# Editing a minibinder against a Bacteroidota spermidine synthase

A glutamate stands out on the strands that form this binding site, a charged side chain beside a surface rich in histidines and other aromatic rings. The target is a Bacteroidota protein annotated as spermidine synthase, possibly a single domain of it, and the binder is a 70-residue miniprotein.

Target sequence: METKTKILAAKIHNLRFWVSECNPEVLQIIFQEYLEQVKFVILNFSDYHFPVQGYTAFWLLAESHLAIHSFPDKGWSYIELSSCNKQKSDDFLNLVKASKLKVKWNGKGVEICSPE

Starting binder sequence: SRRALERLARRGIYVLRFHLPRAMITEEQRRAFERYVGDFLRRRLGAREITLERTPGPEYITLTFRFRLR

Predicted starting complex, target first:
């Protein structure tokens, strides 16, 4: 008889947006504070300054990750949050919406990640 | 924190996925980011069996890292 495949997948809530801020220290302070206010558990933080220009930052969280990519020559930084936790993702989104950052939204979505 | 790392170590296969905007990021920046994340996983987390899959799309190139901690 037919087999109805039960897909065992994690729902990943993804936020992608641009901010008109490229200063690495400002970005780091703002988004570190948002992660803490939302109560994400920060496992690790790393960043890298590109030799000519540009900056990237990465927070590893217990069930999520946040990435920043700055493009100073364009005047924008790209922000991406991916989280298994819908409520924390929504709370983070609300903090960004309530902020004084100049924001251009690029995407909000849910992804299905198959276990092996 | 040590407790959080122990929890990660017990989980098996882990996935980090990034959607990089194709119009803004250069190939050089993408490769540097791939090396940066790969080095972080290996050196900081002690990750093993690290694989990277690149999936090009119309707006994004999607990078999917899969790895084990033990």
């Amino acid at each position: 008889m037919e087999t109805k495949t039960k897909i065992l997948a994690a729902k990943i809530h993804n936020l992608r947006f641009w901010v008109s801020e490229c200063n690495p220290e400002v970005l780091q302070i703002i988004f570190q504070e948002y992660l803490e206010q939302v109560k994400f558990v920060i496992l690790n933080f790393s960043d890298y300054h590109f030799p000519v220009q540009g900056y990237t930052a990465f927070w590893l969280l217990a069930e999520s990750h946040l990435a920043i990519h700055s493009f100073p020559d364009k005047g924008w930084s790209y922000i991406e949050l991916s989280s298994c936790n819908k409520q924390k993702s929504d709370d983070f989104l609300n903090l960004v919406k309530a902020s004084k950052l100049k924001v251009k939204w690029n995407g909000k979505g849910v992804e299905i990640c198959s276990p092996e | 924190s040590r407790r959080a790392l122990e929890r990660l170590a017990r989980r098996g296969i882990y996935v980090l996925r990034f959607h990089l905007p194709r119009a803004m990021i250069t190939e050089e920046q993408r490769r540097a980011f791939e090396r940066y994340v790969g080095d972080f996983l290996r050196r900081r987390l002690g990750a093993r069996e690290i694989t990277l899959e690149r999936t090009p799309g119309p707006e994004y190139i999607t990078l999917t890292f899969r790895f084990r901690l033990r």

All structures are computed, and each edit's effect is judged from the modelled interface rather than measured.

At the start, the binder's first strand makes backbone hydrogen bonds to the target, with binder His19 meeting the glutamate, target Glu80. The binder's second helix lies across the neighbouring strands. Each design below is built on, and compared with, the best one so far, called the template. Edited residues always belong to the binder.

## 1. Leucine in place of Tyr36

Tyr36, on the second helix, lies against target Ser46, Asp47, Tyr48 and Phe58 and hydrogen-bonds to the backbone of the first two. With leucine here, the design is far more likely to bind, by the model, and becomes the template.

Leu36 touches target Ser46, Asp47 and Ala57. The binder shifts, bringing its Gln29, Phe33 and Val37 against target Phe71, Ala67 and Phe58, respectively. The smaller side chain probably lets the helix settle more snugly, outweighing the lost hydrogen bonds.

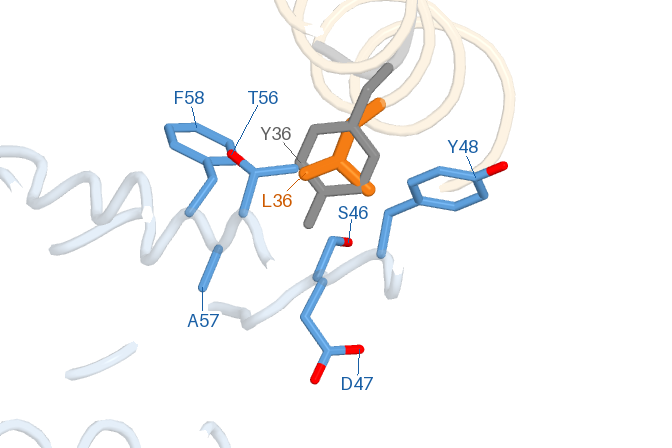
Leucine (orange) in place of Tyr36 (gray), with target residues including Ser46, Asp47, Ala57 and Phe58 in blue. Throughout, dashed lines are the polar contacts of just the one model drawn; the description keeps to bonds found in a majority of the models.

## 2. Valine in place of Ser1, histidine in place of Arg2

Neither original residue, at the binder's amino terminus, has a lasting contact with the target. The pair of edits is predicted to be harmless but brings no gain, so the template stands.

In a shifted pose, His2 meets target Glu63 and Ser64 and hydrogen-bonds to the latter's backbone, while Val1 only grazes the surface. Contacts from a potentially mobile chain end may be worth little.

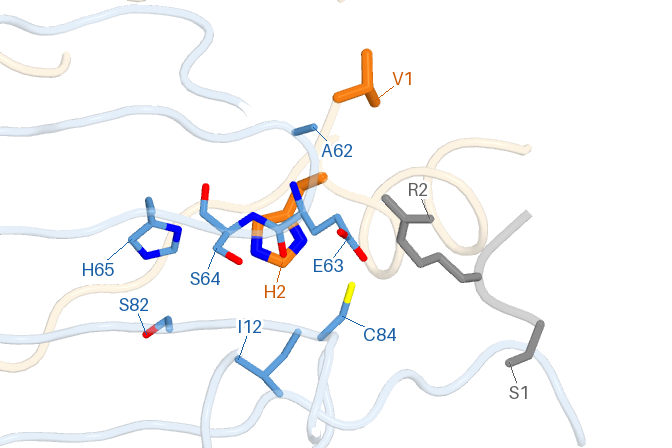
Valine in place of Ser1 and histidine in place of Arg2 near target Ala62, Glu63 and Ser64, with the old binder overlaid on the new pose.

## 3. Proline in place of Arg11, glutamate in place of Gly12

Arg11 ends the first helix and touches target Lys4, while Gly12, in the following loop, has no regular partner. By the model, this design is about as likely to bind as the template, and it is not kept.

The pose moves, Pro11 loses the contact, and Glu12 reaches target Lys6. One peripheral contact seems simply to replace another.

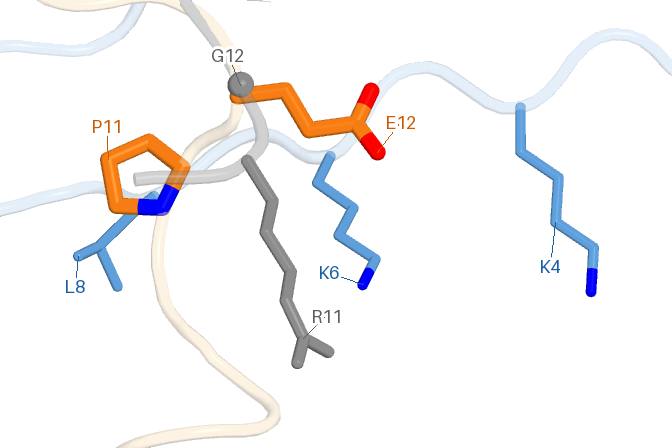
Proline in place of Arg11 and glutamate in place of Gly12 near target Lys4 and Lys6, with the old binder overlaid on the new pose.

## 4. Alanine in place of Leu16, lysine in place of Glu28

Leu16, on the first strand, rests against target Phe58 and His65; Glu28, on the second helix, only brushes target Phe50. Together the edits are predicted to be very harmful and are discarded.

The binder shifts, and Ala16 leaves target Phe58 and scarcely reaches His65. Lys28 remains as marginal as the glutamate. Lost hydrophobic packing is the likelier cause, though the charge reversal may contribute.

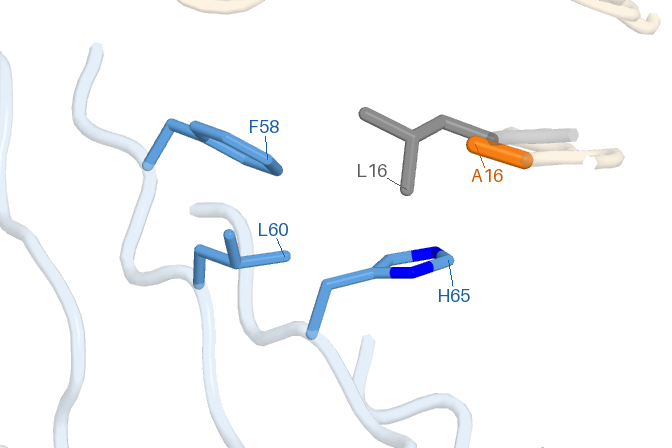
Alanine in place of Leu16, beside target Phe58, Leu60 and His65.

## 5. Tryptophan in place of Leu8, arginine in place of Gln29

Leu8, on the first helix, makes only glancing contact with target Ile7, and Gln29, on the second, lies against target Phe50 and Phe71. This combination is predicted to be helpful, and both edits enter the template.

Arg29 keeps both aromatic neighbours and adds hydrogen bonds to the backbone of target Tyr55 and Ser70. Trp8 meets target Leu60, and as the pose adjusts, binder Arg66 engages target Pro115. Arginine plausibly suits its site because its long stem can lie along rings while its tip donates hydrogen bonds, but this design does not separate the two edits.

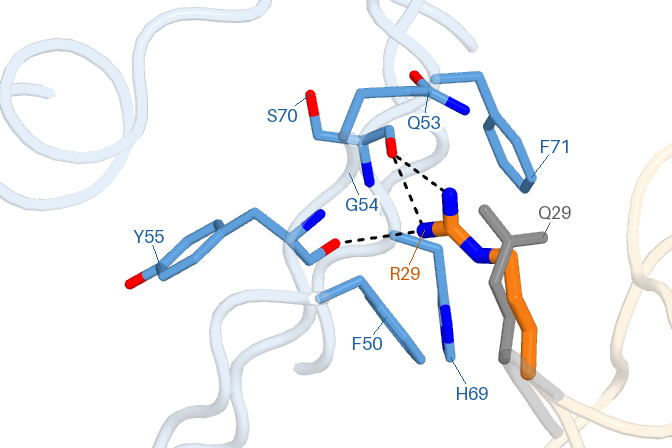
Arginine in place of Gln29, among target Phe50, Tyr55, Ser70 and Phe71.

## 6. Asparagine in place of Phe18

Phe18 projects from the first strand onto target Phe58, His65 and Ala67. The asparagine design is less likely to bind, by the model, so phenylalanine stays.

Asn18 gives up that packing for a hydrogen bond to target Glu80. A small polar group apparently cannot make up for a ring covering this largely nonpolar patch.

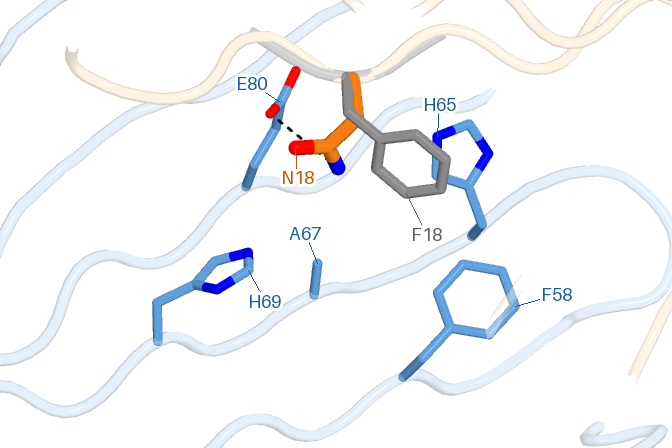
Asparagine in place of Phe18, with target Phe58, His65, Ala67 and Glu80.

## 7. Arginine in place of His19, serine in place of Arg29

His19 touches target Arg16, makes backbone hydrogen bonds with target Tyr78 and Glu80, and also hydrogen-bonds to Glu80 and Glu111. Arg29 holds target Phe50, Phe71 and the nearby backbone. Replacing both is predicted to be strongly harmful, and the template is unchanged.

The model can no longer place the binder reliably, so no new contacts can be read. Two polar anchors have probably been disrupted at once, and the share of each is unknown.

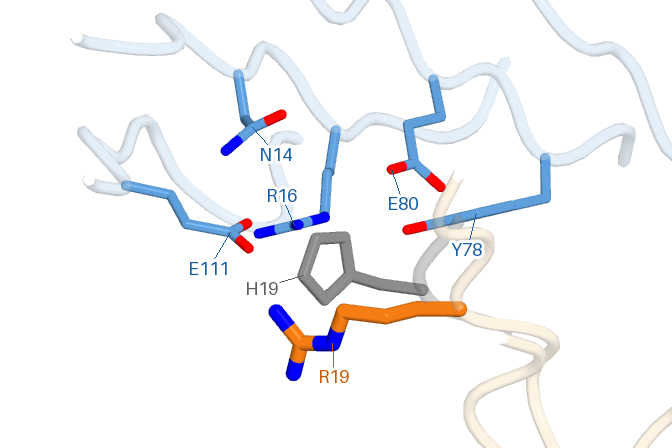
Arginine in place of His19, with target Arg16, Tyr78, Glu80 and Glu111.

## 8. Valine in place of Leu16, asparagine in place of Arg17

Leu16 contacts target Phe58 and His65, while its strand neighbour Arg17 forms a backbone hydrogen bond with target His65 and a salt bridge with target Glu111. The model makes this design less likely to bind, and it is set aside.

Val16 reaches only the histidine, and Asn17 keeps the backbone bond without the salt bridge. Either loss could matter, although a short residue 16 missing target Phe58 echoes design 4.

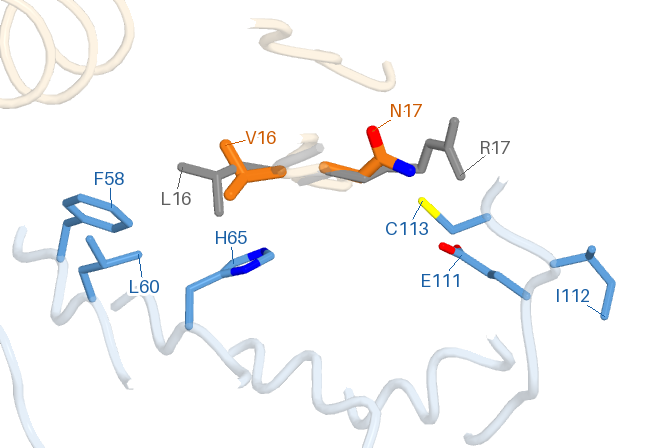
Valine in place of Leu16 and asparagine in place of Arg17, near target Phe58, His65 and Glu111.

## 9. Proline in place of Arg29, alanine in place of Arg44

These arginines lie at opposite ends of the second helix. Arg29 engages target Phe50, Phe71, Tyr55 and Ser70, and Arg44 hydrogen-bonds to target Asn44. The edits are predicted to be harmful, and neither is retained.

In the altered pose, Pro29 touches only target Phe50, and Ala44 hardly reaches the asparagine. The missing hydrogen bonds are a likely cause, and proline may also disturb the helix.

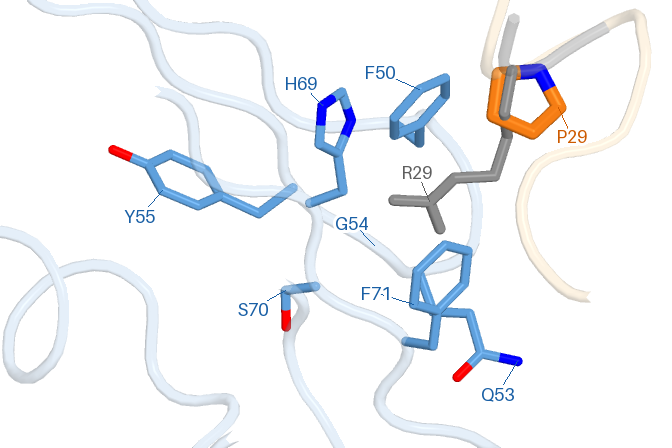
Proline in place of Arg29, with target Phe50, Tyr55, Ser70 and Phe71.

## 10. Methionine in place of Leu16

The leucine that sits on target Phe58 and His65 is here replaced on its own. The edit is predicted to be harmless, with no clear benefit, and the template keeps leucine.

Met16 preserves both contacts, and binder Val15 gains one with target Pro115. Methionine appears to supply the nonpolar reach that alanine and valine lack.

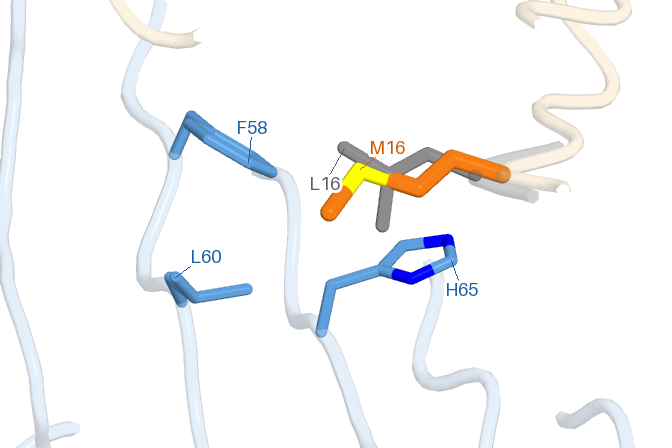
Methionine in place of Leu16, beside target Phe58, Leu60 and His65.

## 11. Tryptophan in place of Arg29

Arg29 combines packing against target Phe50 and Phe71 with hydrogen bonds to the backbone of target Tyr55 and Ser70. Tryptophan leaves the design less likely to bind, by the model, and arginine remains.

Trp29 contacts both phenylalanines and target His69, but the hydrogen bonds disappear and the binder moves. This single edit suggests that the site rewards arginine's polar tip more than added aromatic bulk.

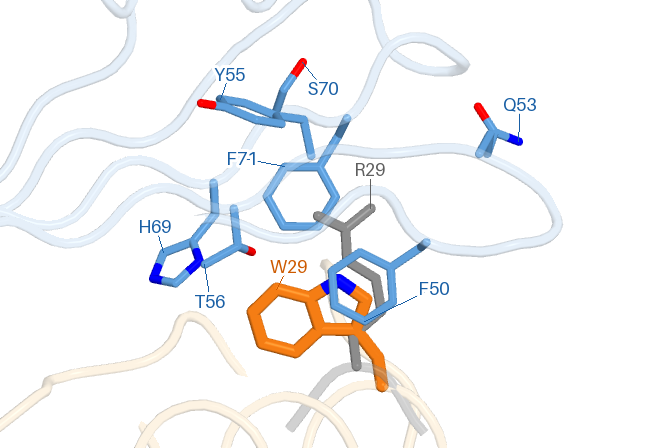
Tryptophan in place of Arg29, among target Phe50, His69 and Phe71.

## 12. Isoleucine in place of Leu5, threonine in place of Phe33

Leu5, on the first helix, skims target Leu43, whereas Phe33, on the second, covers target Thr56, Ala67 and His69. The pair is predicted to be harmful and is dropped.

Thr33 retains only the histidine contact. The pose changes, placing Ile5 against target Ala10 and Cys84. New first-helix contacts probably fail to repay the loss of a central ring, though neither edit is tested alone.

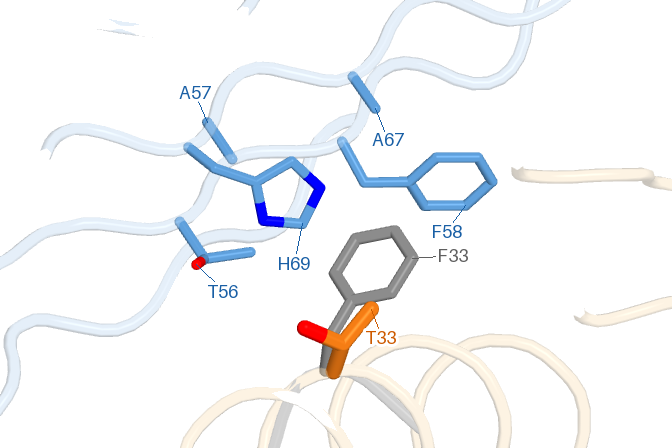
Threonine in place of Phe33, facing target Thr56, Ala67 and His69.

## 13. Tyrosine in place of His19, valine in place of Leu20

On the first strand, His19 hydrogen-bonds to target Glu80 and Glu111, and Leu20 leans on target His69. By the model, the edited design is less likely to bind, so the template holds.

In a shifted pose, Tyr19 keeps the backbone bonds and the bond to target Glu111, but loses the additional bond to Glu80. Val20 has no stable partner. Histidine may fit the two glutamates better, or the shorter residue 20 may be responsible.

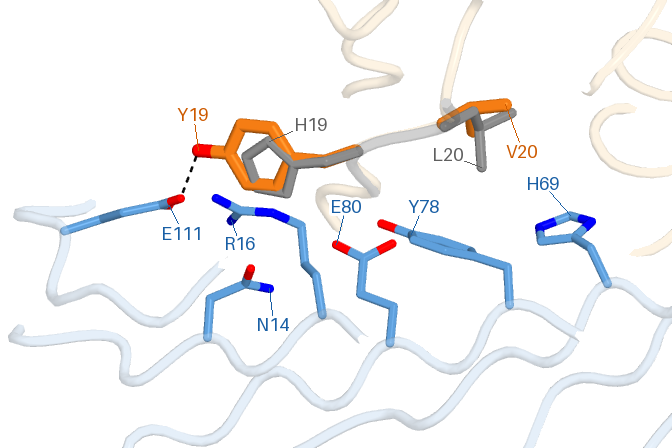
Tyrosine in place of His19 and valine in place of Leu20, with target Arg16, His69, Glu80 and Glu111.

## 14. Methionine in place of Leu16, valine in place of Phe40

Leu16 touches target Phe58 and His65, and Phe40, on the second helix, touches target Asn44, Phe58 and Leu60. These edits are predicted to be helpful, and the design becomes the template.

Both new residues keep the same partners. Binder Arg44 moves its hydrogen bond to the backbone of target Leu43, while binder Arg17 loses its bond to target His65 and its salt bridge, which therefore seem dispensable here. Since methionine alone makes no difference in design 10, the gain likely comes from Val40, alone or in combination. The contacts do not explain it clearly, but a smaller side chain may ease crowding.

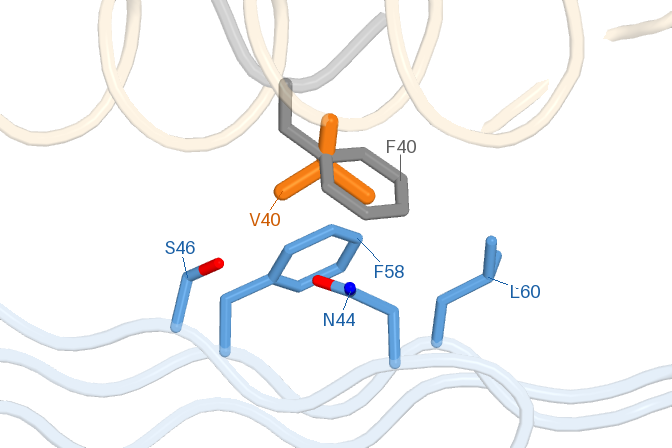
Valine in place of Phe40, near target Asn44, Phe58 and Leu60.

## 15. Lysine in place of Ala9, glutamate in place of Arg44

Ala9, on the first helix, makes no consistent contact. Arg44 bonds to the backbone of target Leu43 and lies against target Asn44 and Leu60. The edits are predicted to be harmless, without improving on the template, and are not carried forward.

Lys9 stays clear of the target. Glu44 hydrogen-bonds to target Asn44, and binder Arg43 gains bonds to target Asn44 and Ser46. This edge seems to accept alternative polar arrangements.

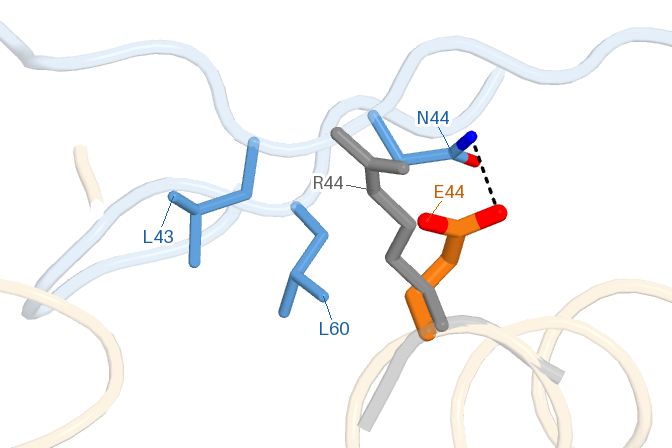
Glutamate in place of Arg44, beside target Leu43, Asn44 and Leu60.

## 16. Phenylalanine in place of Tyr14, glutamate in place of Arg44

Tyr14, on the first strand, has no persistent partner, while Arg44 engages target Leu43, Asn44 and Leu60. The design is neither more nor less likely to bind, by the model, and the template stays.

Phe14 likewise finds no partner. Glu44 again bonds to target Asn44, and binder Arg43 to target Ser46, supporting the idea that either charge is tolerated at position 44.

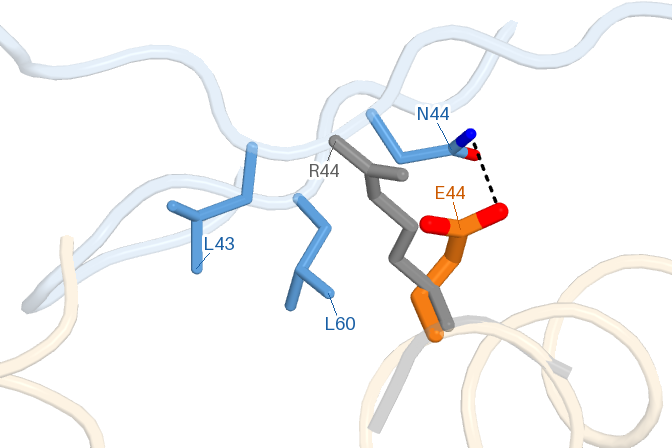
Glutamate in place of Arg44 in this design, with target Leu43, Asn44 and Leu60.

## The final design and what the target favors

Design 14 is the best overall and is far more likely to bind than the starting design, by the model, with a confidently predicted interface. It carries tryptophan in place of Leu8, methionine in place of Leu16, arginine in place of Gln29, leucine in place of Tyr36 and valine in place of Phe40.

Final binder sequence: SRRALERWARRGIYVMRFHLPRAMITEERRRAFERLVGDVLRRRLGAREITLERTPGPEYITLTFRFRLR

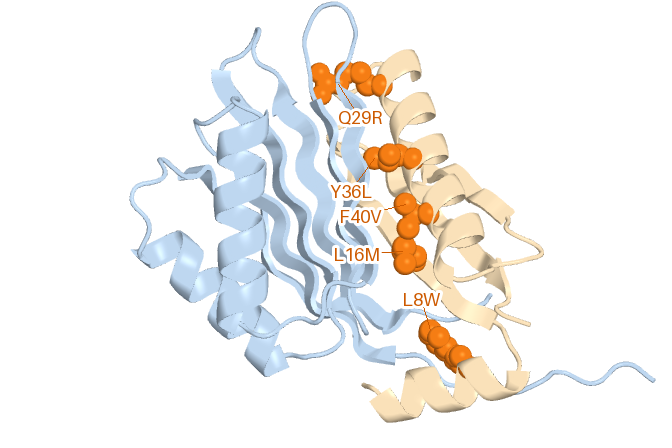
The final complex, with the target pale blue, the binder pale orange and the side chains that differ from the start as orange spheres.

The predictions favor an interface carried by the binder's first strand and second helix. On the strand, they favor leucine or methionine at position 16 and phenylalanine at 18, covering target Phe58 and His65. Histidine at 19 facing target Glu80 and Glu111, and leucine at 20 on target His69, also appear worth keeping, although neither is edited alone.

On the helix, they favor arginine at 29, reaching the target backbone beside Phe50 and Phe71, and probably a ring at 33. At 36 and 40, they prefer compact aliphatic side chains, leucine and valine, to the original aromatics, with the clearest gain at 36. Position 44 accepts arginine or glutamate, and new contacts from positions 2 and 12 bring no evident benefit.

The predictions argue against shortening residue 16 until it misses target Phe58, putting small polar residues at 18 or 33, and giving up the hydrogen bonds at 19 or 29.